# Mutating a nanobody against a Burkholderiales cupin

The target is a cupin type-2 domain-containing protein from Burkholderiales, possibly one domain of it: MAQAHARPGEVVRLAPYGERLAEHRTTAILKAEQLELVRIVLPAGRGLPEHRAPGEITVLCLEGRIAFDTPAGRQVMQAGDLIHLPRQEPHALLALENASALVTLCIARTA

The starting binder is a nanobody: EVKLVESGGGLVQPGGSLRLSCAASGSIDNYEFIGWYRQTPGKQRDLVADITNEDSTNYGDSVKGRFTISRDNTKNTVYLQMNSLKPEDTAVYYCYGKLFFGGRYWGQGTQVTVSS

Predicted structure:
């Protein structure tokens, strides 16, 4: 996937990759003044170990099934599901099926 | 938990070779980049090499042409092949990585010593 990030006002298409998911890698969609958006790609059985983000995040599942672990327990996300976490909240992800998701990271607000 | 674990350090004669390995927890596809820094006592850590999720590489000036960074996604490992080693390459080598939407992580370091 190319390194070019989306420009302000540019439409980004986030349709599921479907059967071609394994041909794609996690990539940054855009890095803006207060936001970073990343499309994560997780083949079944792959995931992220417990970690923390430096800012608030949302995770929108675009396809597949993702087990999402937080201190409150495990929740399974599917296409269309969204979760929000505050800054530094521990979480882990495990793809139960080939999955992709959109992560939005909030960078500290400018005054 | 995110862990980066180095191996492959040791003692080698000038002109020799070593290969360092960095084993990453989880999938290395989720790191924006992983690479290596080195540090000698009393000095700051200097970039040796890094490699991005898209296999783009970057090298410090003092190691270009002698060191090669690579990654093996199936083994979740990043390698640093160090050839034509010099006494000036003596340092602690640290694996370093940044997750796409997360923080920056350091390994524990592995000692490389180049002397006769």
């Amino acid at each position: 996937m190319a390194q070019a990030h989306a420009r302000p006002g540019e439409v980004v298409r986030l349709a599921p990759y479907g059967e071609r998911l394994a041909e794609h890698r996690t990539t940054a969609i855009l890095k803006a003044e207060q936001l970073e958006l990343v499309r994560i790609v997780l083949p079944a059985g792959r995931g992220l170990p417990e970690h923390r983000a430096p800012g608030e995040i949302t995770v929108l599942c675009l396809e597949g099934r993702i087990a999402f672990d937080t201190p409150a327990g495990r929740q399974v996300m599917q296409a269309g599901d969204l979760i929000h976490l505050p800054r530094q909240e521990p979480h882990a992800l495990l793809a139960l099926e080939n999955a992709s998701a959109l992560v939005t990271l909030c960078i500290a607000r400018t005054a | 938990e995110v862990k980066l674990v180095e191996s492959g350090g040791g003692l080698v004669q000038p002109g020799g070779s070593l290969r360092l390995s960095c084993a990453a927890s989880g999938s290395i596809d989720n790191y924006e980049f992983i690479g290596w820094y080195r540090q000698t006592p009393g000095k700051q850590r200097d970039l040796v090499a890094d490699i991005t999720n898209e296999d783009s590489t970057n090298y410090g000036d003092s190691v270009k042409g002698r060191f090669t960074i690579s990654r093996d996604n199936t083994k979740n490992t990043v390698y640093l092949q160090m050839n034509s080693l010099k006494p000036e390459d003596t340092a602690v080598y640290y694996c370093y990585g940044k997750l796409f939407f997360g923080g920056r992580y350091w390994g524990q370091g592995t000692q490389v010593t180049v002397s006769s």

Numbering is sequential along each chain, not an antibody scheme. Every structure and every change in binding here is predicted rather than measured.

The site combines target strands bearing Ala28, Val38, Ile40, Leu48 and Val103 with loops around Arg25 and His51. The binder's CDR3 lays Phe100 and Phe101 against these strands, while CDR1 and CDR2 contribute hydrogen bonds and salt bridges. Each mutant is compared with the reference, the best design so far.

## Phenylalanine 100 to lysine

Were the binder to take on phenylalanine 100 to lysine, the predicted result would be a large loss of binding. In CDR3, Phe100 rests against target Thr26, Thr27, Ala28 and Val38, whereas the mutant cannot be placed reliably. This uncharged patch probably suits a ring better than a flexible, charged chain. The reference stands.

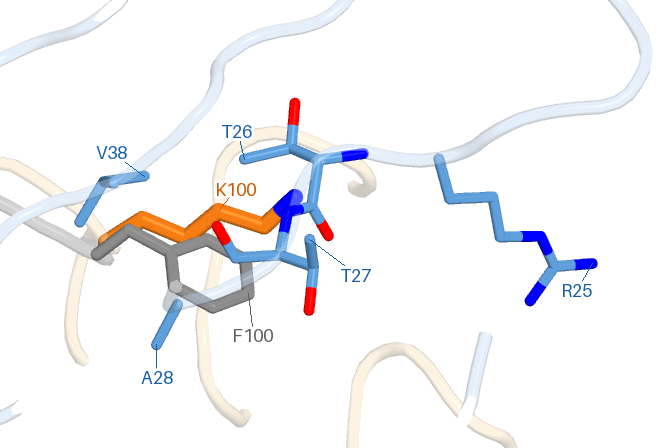
Phenylalanine 100 to lysine, laid onto the earlier design's pose near target Thr26, Ala28 and Val38, with the old side chain gray, the new orange and target residues blue. These views use one predicted model apiece and draw its polar contacts as dashes; the text counts only contacts that most of the models share.

## Asparagine 53 to tryptophan

The asparagine 53 to tryptophan substitution reduces predicted affinity and is dropped. In CDR2, Asn53 forms backbone-mediated hydrogen bonds with target Arg25 and Thr26. The mutant's position is uncertain, perhaps because a bulky indole cannot fit where the small amide does.

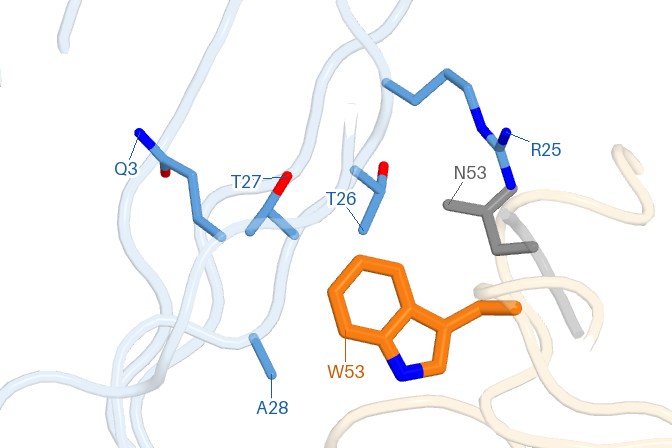
Asparagine 53 to tryptophan near target Arg25 and Thr26.

## Asparagine 30 to phenylalanine

The model suggests that asparagine 30 to phenylalanine leaves affinity higher than before. In CDR1, Asn30 hydrogen-bonds to target Thr26 and touches Leu48; the ring instead nestles among target Leu42, Leu48 and Leu93. Covering these leucines plausibly outweighs the lost bond. Binder Val2 also gains contact with target Leu48 and Pro49, and binder Ser27 a backbone bond with target Gly47. This mutant becomes the reference.

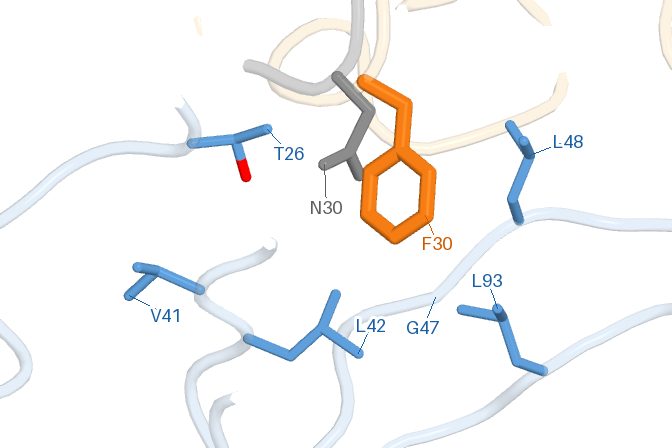
Asparagine 30 to phenylalanine near target Leu42, Leu48 and Leu93.

## Tyrosine 105 to phenylalanine

Checked in silico, tyrosine 105 to phenylalanine looks like a wash. Tyr105, ending CDR3, only grazes target His51 and Arg52, so its hydroxyl seems dispensable here. Phe105 makes no lasting contact, though binder Asn73 gains a hydrogen bond to target Arg46. Tyrosine stays.

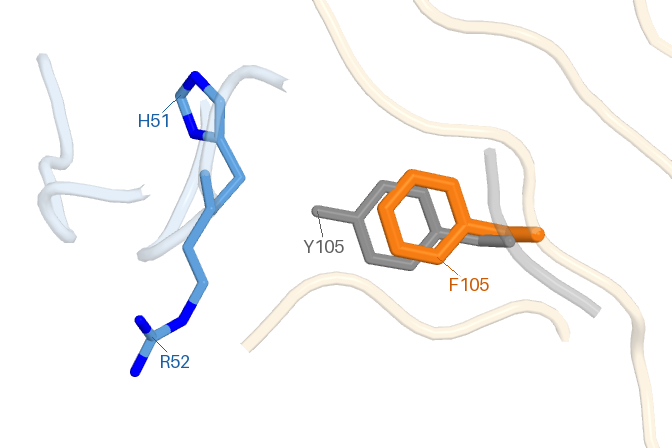
Tyrosine 105 to phenylalanine near target His51 and Arg52.

## Glycine 103 to aspartate

With glycine 103 to aspartate, binding would be expected to stay about the same. This CDR3 glycine brushes target Arg52 and Pro54, and aspartate adds only a faint touch on Ala53. No salt bridge forms despite the nearby arginine, and the reference is unchanged.

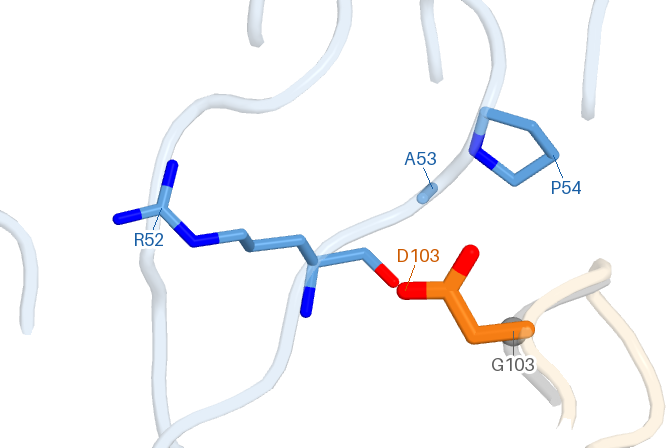
Glycine 103 to aspartate near target Arg52, Ala53 and Pro54.

## Glycine 26 to arginine and phenylalanine 100 to histidine

Together, glycine 26 to arginine and phenylalanine 100 to histidine sharply reduce predicted affinity. Gly26 in CDR1 skims target Gly47, Leu48 and Pro49, while Phe100 covers target Thr26, Thr27 and Val38. No trustworthy placement emerges for the mutant. Arginine may crowd its surroundings, or histidine may be too polar; the effects cannot be separated. Neither is kept.

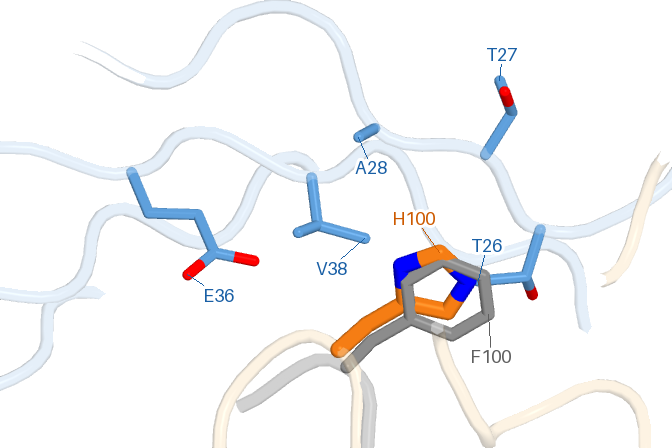
Phenylalanine 100 to histidine near target Thr26, Thr27 and Val38.

## Phenylalanine 100 to histidine and phenylalanine 101 to arginine

The model suggests that phenylalanine 100 to histidine with phenylalanine 101 to arginine leaves affinity far lower. Beside Phe100, Phe101 lies against target Ile40, His51 and Val103. With both replaced, the complex is again poorly defined, probably because polar groups face a largely hydrophobic surface. Neither mutation can be singled out, and both are dropped.

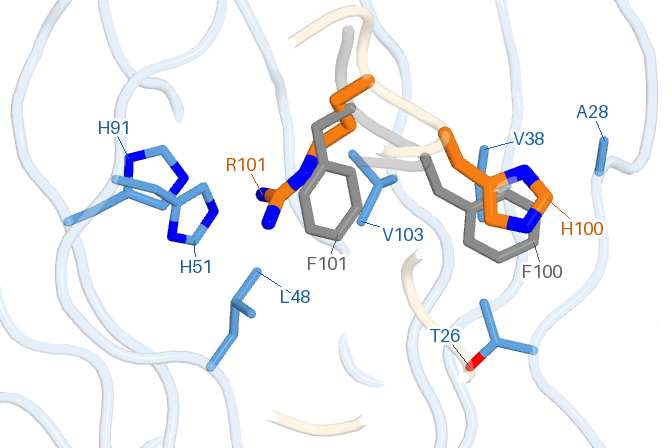
Phenylalanine 100 to histidine and phenylalanine 101 to arginine near target Val38, His51 and Val103.

## Phenylalanine 101 to tyrosine

In silico, phenylalanine 101 to tyrosine looks like an upgrade. Tyr101 retains target Ile40, His51 and Val103, reaches Ala53 and Ile57, and hydrogen-bonds to His51 and His91, with a backbone bond to Glu36. The pocket appears to welcome a ring with a polar tip. Binder Val2 loses target Leu48 and Pro49, and binder Ser27 loses a bond to target Arg46, yet this becomes the reference.

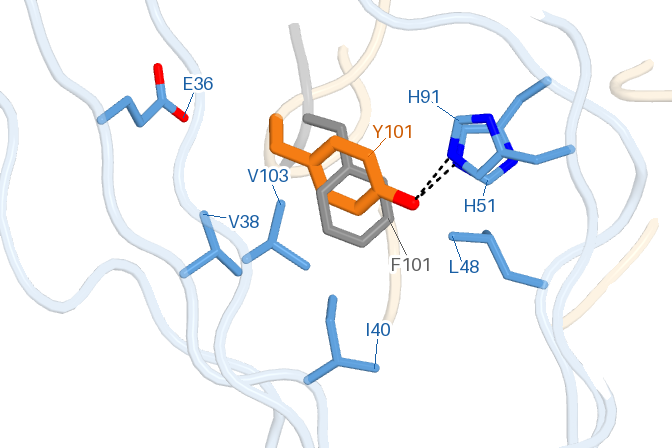
Phenylalanine 101 to tyrosine near target Ile40, His51 and His91.

## Tyrosine 105 to tryptophan

Were the binder to take on tyrosine 105 to tryptophan, little change in binding would be predicted. The larger CDR3 ring gives up the light contact with target His51 and Arg52, and binder Tyr101 loses its bond to target Glu36. Neither appears decisive. The reference stands.

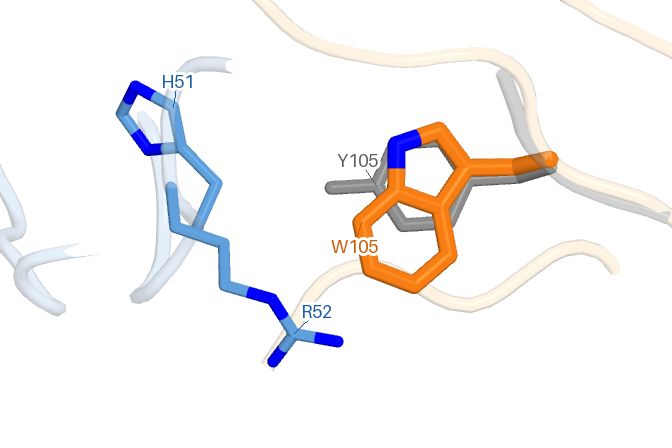
Tyrosine 105 to tryptophan near target His51 and Arg52.

## Glycine 102 to alanine and glycine 103 to aspartate

The paired substitution of glycine 102 to alanine and glycine 103 to aspartate enhances predicted affinity. Both CDR3 glycines make only glancing contact around target Arg52. Now Ala102 leans on target His51, while Asp103 lies against target Arg52 and Ala53, pairs backbones with Arg52 and hydrogen-bonds to Gln88. Binder Tyr105 also bonds to the target Arg52 backbone.

Replacing flexible glycines may steady the loop. Aspartate alone was neutral, but that was before Tyr101 arrived, so neither mutation earns sole credit. Both enter the reference.

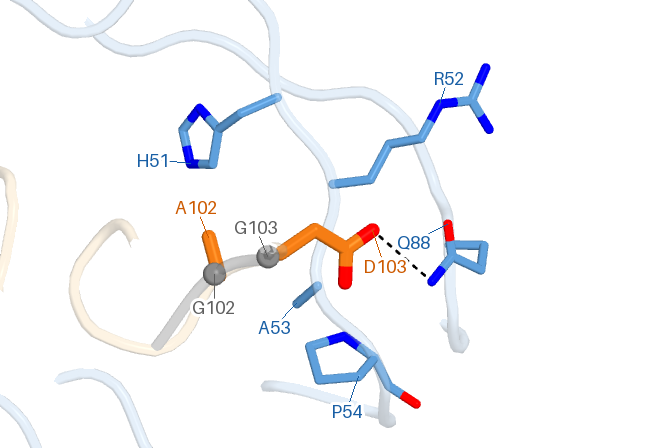
Glycine 102 to alanine and glycine 103 to aspartate near target His51, Arg52 and Gln88.

## Arginine 104 to glutamate

The model suggests that arginine 104 to glutamate leaves affinity about where it was. Neither side chain at this CDR3 position holds on to the target, which probably explains why reversing the charge matters little. Arginine stays.

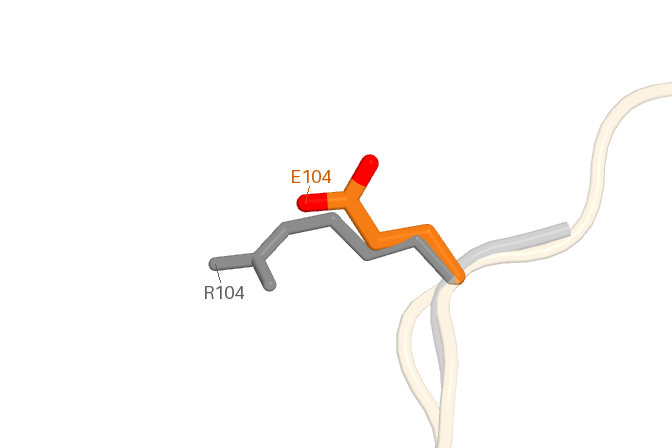
Arginine 104 to glutamate, with no target residue close enough to draw.

## Glycine 26 to leucine and glutamate 54 to threonine

Checked in silico, glycine 26 to leucine with glutamate 54 to threonine looks like a downgrade. Leu26 firms up CDR1's faint contact with target Pro49, and in CDR2, Thr54 trades target Ala2 for Met1. Binder Asp29 gains a salt bridge with target Arg25, but framework Val2 loses its backbone bond to target Glu50. That loss may outweigh the gains, though the responsible mutation is unknown. Both are dropped.

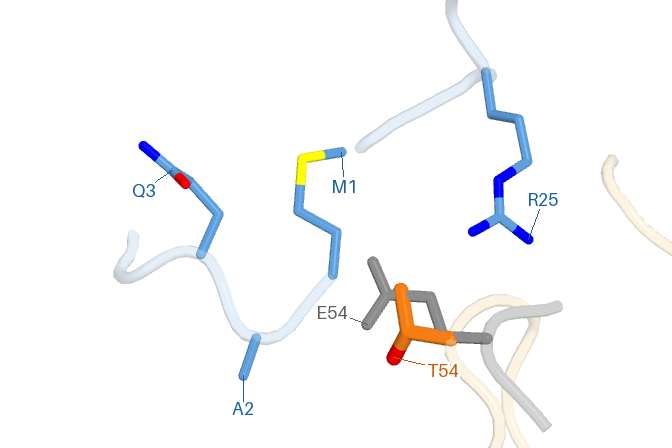
Glutamate 54 to threonine near target Met1 and Ala2.

## Isoleucine 28 to leucine and arginine 104 to glutamate

With isoleucine 28 to leucine and arginine 104 to glutamate, binding would be expected to remain much the same. Neither the CDR1 position nor the CDR3 position engages the target consistently, before or after. The reference is unchanged.

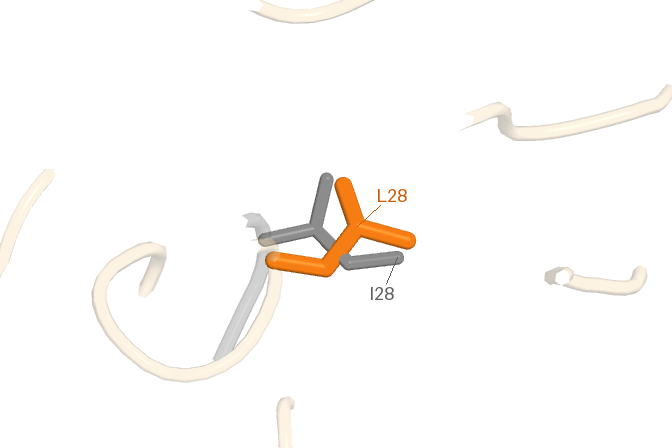
Isoleucine 28 to leucine, with no target residue within drawing range.

## Isoleucine 28 to leucine

Alone, the isoleucine 28 to leucine substitution is also neutral for predicted affinity. It swaps similar hydrophobic side chains at a CDR1 position without stable target contact. Isoleucine stays.

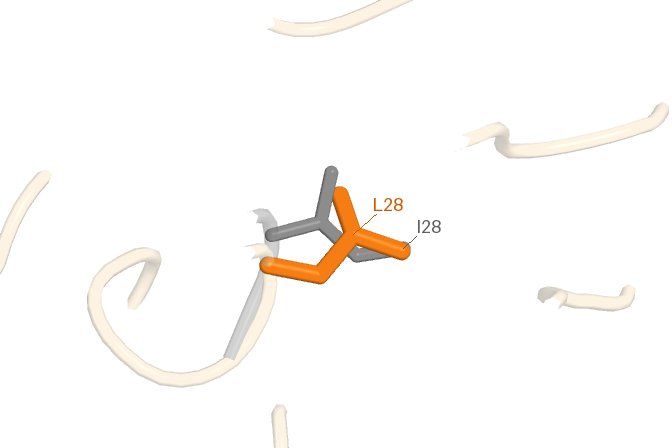
Isoleucine 28 to leucine, with no target residue near enough to show.

## Aspartate 55 to glycine

The model suggests that aspartate 55 to glycine leaves affinity essentially unchanged. In the starting design, this CDR2 aspartate forms a salt bridge with target Arg25, but the current reference lacks it. Glycine makes no contact either, so little seems at stake. It is not adopted.

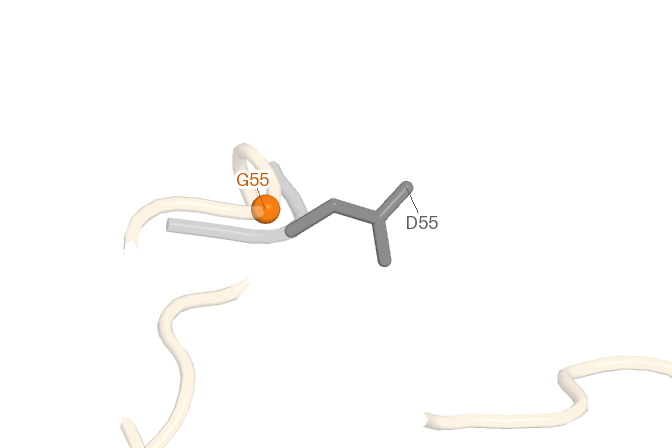
Aspartate 55 to glycine, with no target residue close enough to draw.

## Leucine 99 to valine

In silico, leucine 99 to valine looks like a wash. The shorter CDR3 side chain loses leucine's contact with target His51, while binder Glu54 gains a hydrogen bond to the target Ala2 backbone. The leucine contact may be minor, or its loss offset. The reference stands.

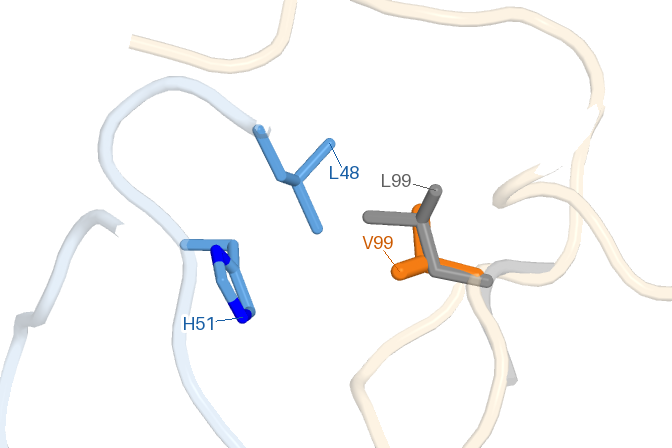
Leucine 99 to valine near target Leu48 and His51.

## The resulting design

The best design carries Phe30, Tyr101, Ala102 and Asp103: EVKLVESGGGLVQPGGSLRLSCAASGSIDFYEFIGWYRQTPGKQRDLVADITNEDSTNYGDSVKGRFTISRDNTKNTVYLQMNSLKPEDTAVYYCYGKLFYADRYWGQGTQVTVSS

It is predicted to bind far better than the starting nanobody, with moderate confidence in the modelled interface.

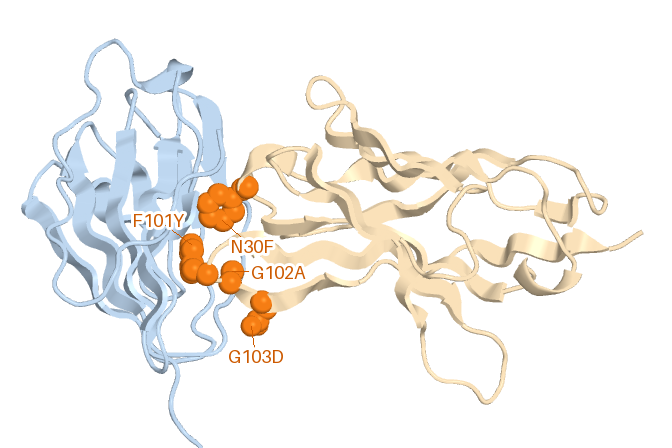
The whole complex, with the target pale blue, the binder pale orange and side chains that differ from the start as orange spheres.

## What this target wants

The predictions favor aromatic side chains at binder positions 30, 100 and 101. In the finished model, Phe30 covers target Thr26, Ile40 and Leu48, and Phe100 covers Thr26, Thr27 and Val38. Tyr101 combines hydrophobic contact with hydrogen bonds to target His51 and His91.

They also favor binder Ala102 and Asp103 together along the target's His51 loop, and a small amide at binder position 53 beside target Arg25 and Thr26. The backbone bond between binder Val2 and target Glu50 may be worth preserving. Binder positions 28, 55, 99, 104 and 105 tolerate the substitutions tried, without predicted gain.

The predictions argue against lysine at binder position 100 and tryptophan at 53. Histidine at 100, arginine at 101, larger residues at 26 and threonine at 54 also warrant caution, although each appears only in unfavorable pairs.